Mutating a minibinder against a thioredoxin domain-containing protein from Vibrionaceae

Target sequence: MNKWTSFALVNVTLCLSFSITAKECTTPDGFTLESATYQLTELKSPVSLVNLWAVWCPPCLKELPALDSIANNENFSVETVHIGDNLPAIEQRFSKLGIHHLPKTIEPDMGAIHALGFQGLPATLVVINGETKFRYSGYIKQSPEVIQDWLTCLREEL

Starting binder sequence: SLREYLRSKGLTEEQIDRVMELVDEARKSEDHSVKLFPIMETFGLTSNRDQNEFGNGVAELIA

A model of the two together, with the target as the first chain:
């Protein structure tokens, strides 16, 4: 009296390797990482491009139309901050250049440039939820479309 | 004007001429703003008001 019960134990260990391809927002050349609390101006969006400029800065003036072209959107804000108190000259430059979407925000203290670690203008910060994440010194070499796609990507990652 | 402002700050005509040369050289380069800060420091224009008036005077030359 011996009952043979053959149990074929099929150990199928199914390793479902989900290849999660994390899409990262590719940082454009010239933007460098930073980690600092942003305290210069009030911001209207979780993702903001903050551009420091002045009316006496020719590369700043050259950059404004490109910044204006991407400023009217729902994903990020473009916050142009004029260094120095000269609203009439700001208005004249905006009128001459056909600027329609950029703010006329003033930081009267020129020391703010060096306090933020810049040597001059133009100077750009990318601020995410009140924290400066990226910086760019000088005239932005990348096209406005590249910058727009990047900031939109950063907003979507929130 | 920028000359009148600089004169009001006590600069000599030789110093004013030097400032005007340095400003003219700076405005011709793509990094002009980097070059304007040393000018203001060298000639003692270090207050916010001084730097704003200097910047306004430079803007009139560029316009």
């Amino acid at each position: 009296m011996n009952k043979w019960t053959s149990f074929a134990l099929v150990n199928v260990t199914l390793c479902l390797s989900f290849s999660i391809t994390a899409k990262e927002c590719t940082t454009p050349d010239g933007f460098t990482l930073e980690s600092a609390t942003y305290q210069l101006t009030e911001l209207k969006s979780p993702v903001s491009l903050v551009n420091l400029w002045a009316v006496w800065c020719p590369p700043c003036l050259k950059e404004l139309p490109a910044l204006d072209s991407i400023a009217n959107n729902e994903n990020f804000s473009v916050e142009t901050v004029h260094i120095g108190d000269n609203l009439p000259a700001i208005e004249q430059r905006f009128s001459k250049l056909g600027i329609h979407h950029l703010p006329k925000t003033i930081e009267p203290d020129m020391g703010a440039i060096h306090a933020l670690g810049f040597q001059g203008l133009p100077a750009t910060l990318v601020v995410i939820n009140g924290e400066t994440k990226f910086r760019y010194s000088g005239y932005i070499k990348q096209s406005p479309e590249v910058i727009q796609d990047w900031l939109t990507c950063l907003r979507e990652e929130l | 004007s920028l000359r009148e402002y600089l004169r009001s700050k006590g600069l000599t005509e030789e110093q004013i001429d030097r400032v005007m040369e340095l400003v003219d050289e700076a405005r011709k380069s793509e990094d002009h703003s980097v070059k304007l800060f040393p000018i203001m420091e060298t000639f003692g224009l270090t207050s916010n008001r001084d730097q704003n008036e200097f910047g306004n005077g430079v803007a009139e030359l560029i316009a």

Every structure described here was computed, and every verdict on binding is a prediction rather than a measurement.

1. The first candidate carried H32F and was a far better predicted binder than the starting design. In the binder's third helix, histidine had rested against the target's W56, C57, P58 and P59, while phenylalanine concentrated on W56 and P58. Tryptophan and proline offer largely nonpolar rings, which plausibly suit a phenyl group better than a polar imidazole. Farther away, the binder's N48 gained hydrogen bonds to the backbone of the target's P108 and M110, and its N52 settled against M110. H32F was carried forward, making this the incumbent, the best design so far.

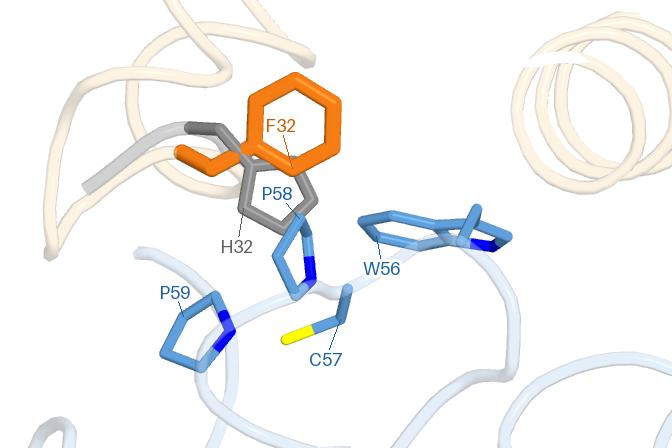
H32F beside the target's W56, C57, P58 and P59, with the old side chain in gray, the new one in orange and target residues in blue. These views use one predicted model apiece and draw its polar contacts as dashes; the text follows the consensus of the predictions, so the two can differ.

2. L36M/F43Y/N52I/G55L came out ahead of the incumbent in the prediction. In the binder's fourth helix, G55 had only grazed the target's W56, whereas leucine reached both W56 and M110. I52 gave up asparagine's hydrogen bond to the target's P108 backbone but lay against G84 as well as M110. In the third helix, M36 kept leucine's contact with the tryptophan, and position 43 stayed clear of the target. Fuller nonpolar coverage is a reasonable explanation, though no single mutation can take the credit. All four were kept.

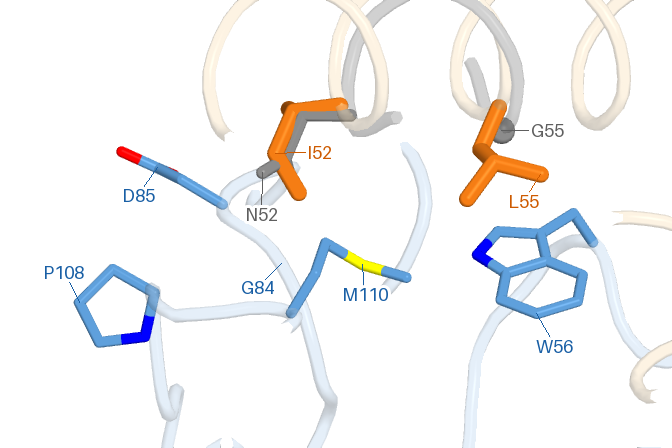
N52I and G55L with the target's W56, G84, D85, P108 and M110.

3. V58Q was expected to reduce affinity sharply. The binder's valine, in the fourth helix, had leaned on the target's W56. Glutamine made a hydrogen bond to that residue's backbone instead, and the binder's M36 lost its own contact with the tryptophan. A polar bond that must compete with water was apparently a poor exchange for nonpolar packing. The incumbent stayed.

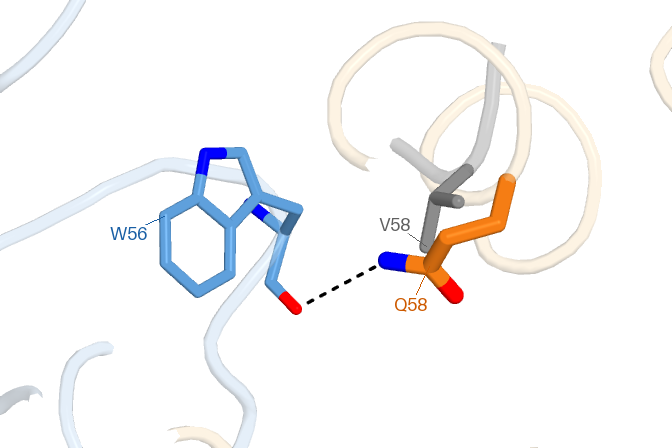
V58Q next to the target's W56.

4. With I62Y, the candidate fell behind in the prediction. Near the end of the binder's fourth helix, isoleucine had touched the target's W56 and P58. Tyrosine found no lasting contact, and the binder's V58 also came away from W56. The large, flat ring probably did not fit where a compact aliphatic side chain had, and the mutation was dropped.

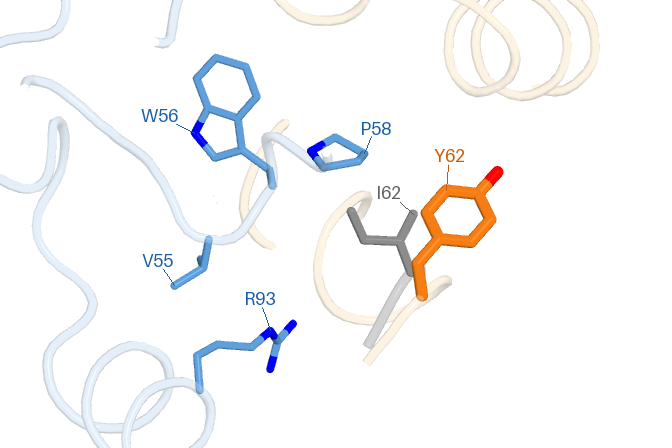
I62Y with the target's V55, W56, P58 and R93.

5. By the model, V58I/A59E/A63H was much less likely to bind. The binder's E59 still touched the target's V55 and W56, and it formed a salt bridge with R93 where alanine had made a backbone hydrogen bond. At the binder's tip, A63 had only brushed the target's R93 and K96, while histidine hydrogen-bonded to Q92. However, I58 lacked valine's contact with the target's W56, and the binder's M36 lost that contact too. The blame cannot be assigned to one mutation, but new polar bonds again seemed unable to make up for looser packing on the tryptophan. None of the three was kept.

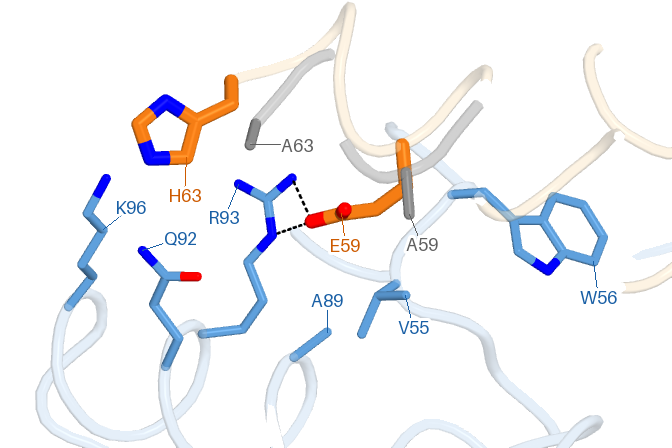
A59E and A63H with the target's V55, W56, A89, Q92, R93 and K96.

6. L55M made a far poorer predicted binder. Methionine touched the same target residues as leucine, W56 and M110, so the visible differences lay among its neighbors. The binder's M36 left W56 and its I52 left the target's G84, although its Q51 picked up M110. Branched leucine may have braced this cluster in a way that the more flexible methionine could not. Leucine remained.

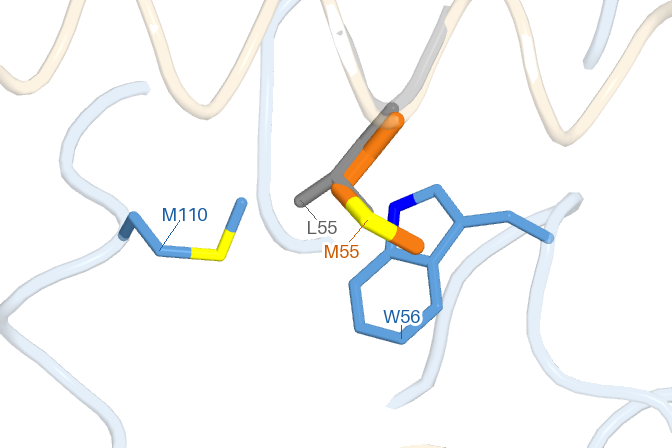
L55M with the target's W56 and M110.

7. L11K/V23I/P38E was expected to enhance affinity. These binder positions lay in a loop, the second helix and the third helix, respectively, and none made steady contact with the target before or after. The only interface change was that the binder's Q51 came to rest on the target's M110, which had also happened with L55M, so the contacts do not explain the gain. Removing a proline from a helix could have steadied the fold, but that idea was not tested separately. This candidate became the incumbent.

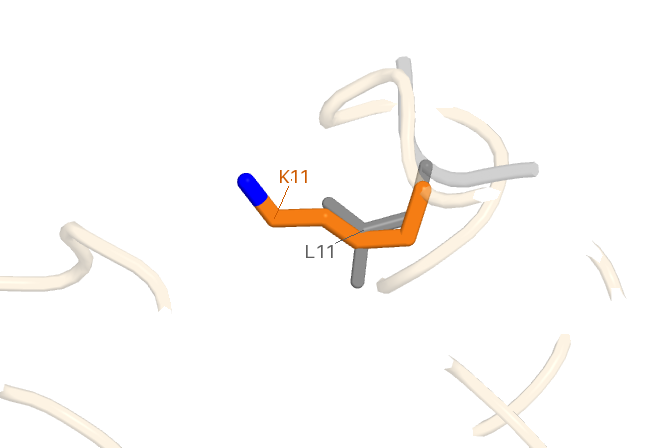
L11K, with no target residue near enough to be drawn.

8. The prediction placed F32H/Y43F/I52Q behind the new incumbent. Back at binder position 32, histidine touched the target's C57, P58 and P59 but lacked phenylalanine's contact with W56. Q52 retained isoleucine's contacts with the target's G84 and M110 and added hydrogen bonds to the backbone of D85 and P108. Position 43 remained out of contact. Since H32F alone had helped so much, its reversal was the likeliest cause, and the value of glutamine at 52 remained unresolved. The incumbent was retained.

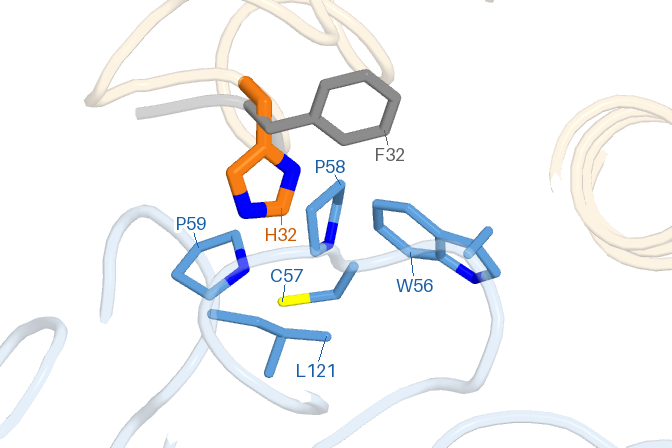
F32H with the target's W56, C57, P58, P59 and L121.

9. Y5W/L61I/I62V left predicted affinity about the same. Binder positions 5 and 61, in the first and fourth helices, had no steady target contact in either form. V62 held on to the target's W56 but no longer reached P58, and the binder's Q51 slipped off M110. In this combination a smaller branched side chain at 62 was tolerated, perhaps because, unlike tyrosine, it preserved contact with the tryptophan. The mutations were not adopted.

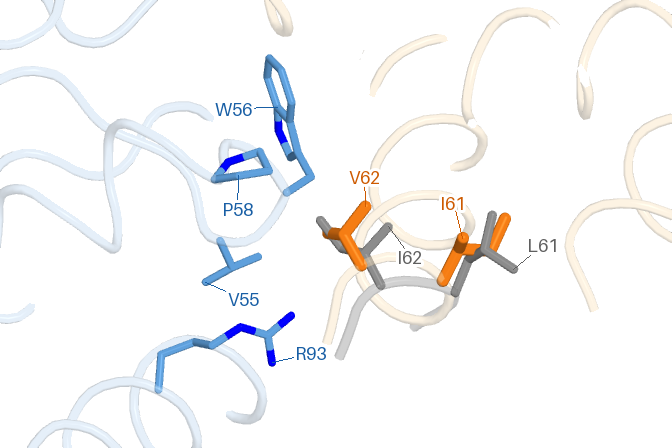
I62V and L61I with the target's V55, W56, P58 and R93.

10. Q15E/L61I/I62V came out roughly level with the incumbent in the prediction. Position 15, in the binder's second helix, made no steady contact as glutamine or glutamate, and neither did position 61 with either side chain. V62 again kept the target's W56 and let go of P58. The repeated result suggested that reaching the proline from this position mattered little. The incumbent stood.

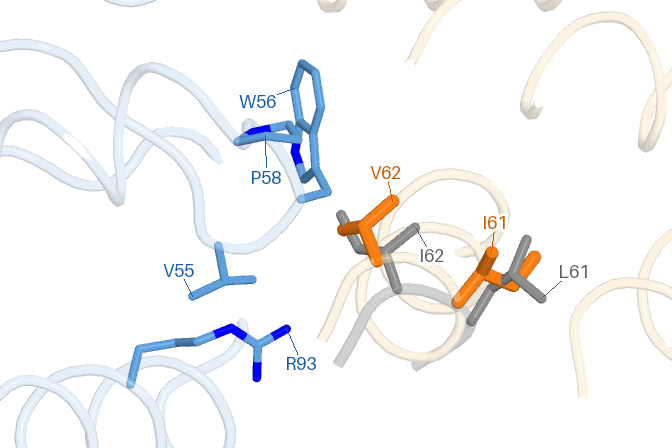
I62V and L61I, drawn with the target's V55, W56, P58 and R93.

11. F32H/V34P/G57L was a poorer predicted binder. This time the binder's H32 touched the same target residues as phenylalanine, W56 and P58. In the same helix, V34 had contacted the target's Q119, whereas proline sat against G120. Binder position 57 stayed out of contact, and the neighboring V58 lost the target's W56. Histidine's polarity could have been costly even with the same partners, but proline or the added leucine might also have shifted the helices. All three mutations were discarded.

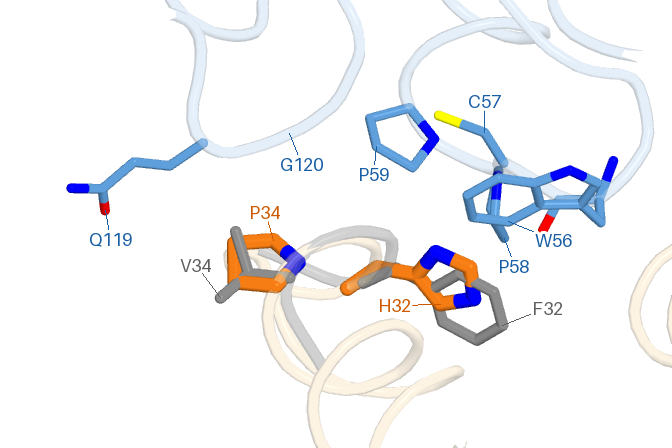
F32H and V34P with the target's W56, C57, P58, P59, Q119 and G120.

12. G57N was expected to make little difference to affinity. Although this position lay in the binder's fourth helix between two interface residues, neither glycine nor asparagine engaged the target. A helix points successive side chains in different directions, which probably accounts for the tolerance. Glycine was left in place.

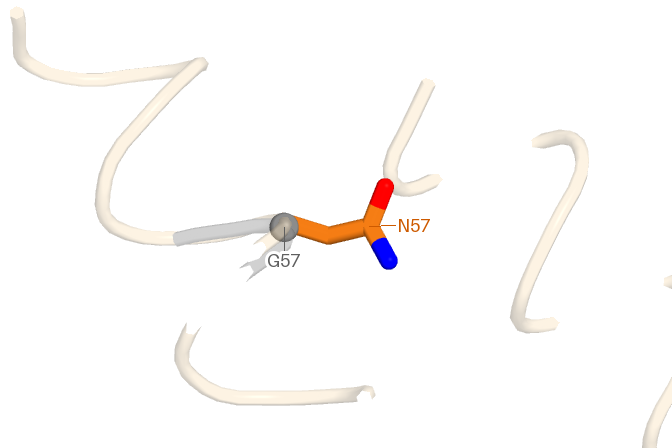
G57N, with no target residue close enough to appear.

13. The model judged F37H/N48Y/N56F far less likely to bind. In the incumbent, the binder's F37 lay against the target's M110, I113 and H114. Its N48 touched M110 and hydrogen-bonded to the backbone of P108 and M110, while its N56 touched and hydrogen-bonded to the target's N86. The candidate could not be placed reliably on the target, so its new contacts were unknown. It had put a polar ring on a largely nonpolar patch and replaced two small amides with bulky aromatics, and any of these could have been harmful. It was set aside.

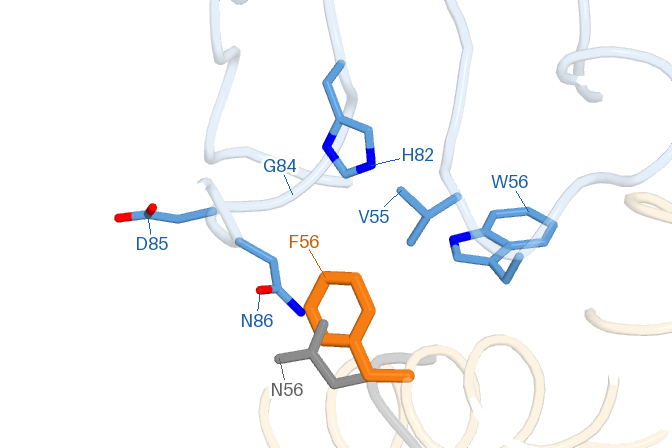
N56F with the target's V55, W56, H82, G84, D85 and N86.

14. E30D/S33Q/L55M came out far behind in the prediction. The binder's E30, in a loop, had formed a salt bridge with the target's K141. Its S33 had nestled against the target's W56, G120 and L121, with a hydrogen bond to the L121 backbone, and its L55 had spanned W56 and M110. No trustworthy arrangement emerged for the new complex. Aspartate might have been too short and glutamine too large, but L55M alone had already caused a large predicted loss, so neither could be convicted. The incumbent was unchanged.

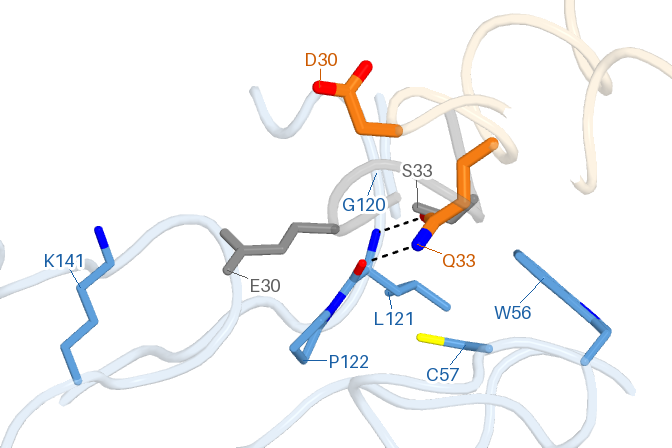
S33Q and E30D with the target's W56, C57, G120, L121, P122 and K141.

15. F32L/F37V/L55K/A59V was expected to reduce affinity greatly. It removed the binder rings that had covered the target's W56 and P58 on one side and M110, I113 and H114 on the other. It also put a charge where leucine had joined W56 and M110, and enlarged the alanine that had sat against W56 with a backbone hydrogen bond to the target's R93. The binding mode was too uncertain to give new contacts. Broad disruption of the nonpolar face was the likely cause, and none of the mutations was kept.

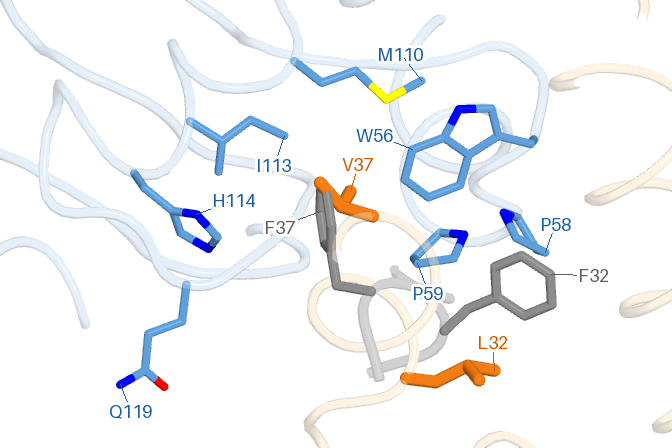
F37V and F32L with the target's W56, P58, P59, M110, I113, H114 and Q119.

16. Q15E alone was about as good a predicted binder as the incumbent. Neither side chain at this position in the binder's second helix made steady contact with the target, so the added charge apparently had little to act on. Glutamine stayed.

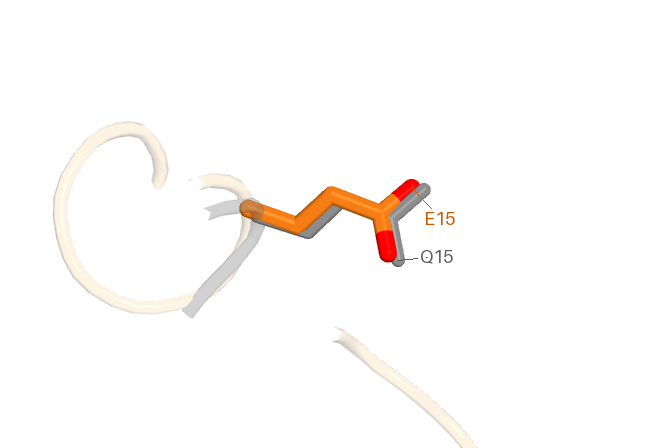
Q15E, with no target residue within drawing range.

The best design overall was the seventh candidate, which carried L11K/V23I/H32F/L36M/P38E/F43Y/N52I/G55L relative to the start. It was a far better predicted binder than the starting design, and its interface was modelled with confidence.

Final binder sequence: SLREYLRSKGKTEEQIDRVMELIDEARKSEDFSVKMFEIMETYGLTSNRDQIEFLNGVAELIA

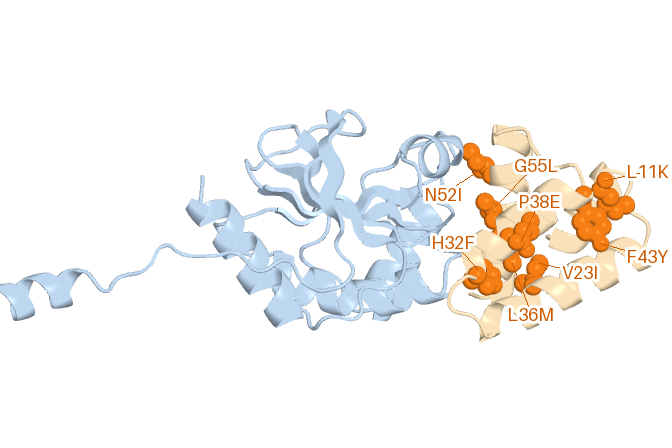
The whole final complex, with the target in pale blue, the binder in pale orange and side chains that differ from the start as orange spheres.

Above all, the predictions favored a close, mostly nonpolar fit around the target's W56, supplied by the binder's F32, S33, M36, L55, V58, A59 and I62. They preferred phenylalanine to histidine at 32, leucine to methionine at 55, and valine to glutamine at 58. At 62 they favored a branched aliphatic side chain, with valine tolerated and tyrosine disfavored. A second patch, around the target's M110, was covered by the binder's F37, Q51, I52 and L55.

Polar binder residues completed the interface: E30 paired with the target's K141, S33 with the L121 backbone, N48 with the P108 and M110 backbone, and N56 with N86. These four and F37 were mutated only in combinations, so keeping them is prudent, although their individual worth was not established. Binder positions 15 and 57 accepted the single mutations tried. The predictions argued against crowding the target's tryptophan, altering many of the contacting side chains in ways that change their size or polarity, and trading close packing for an extra hydrogen bond or salt bridge.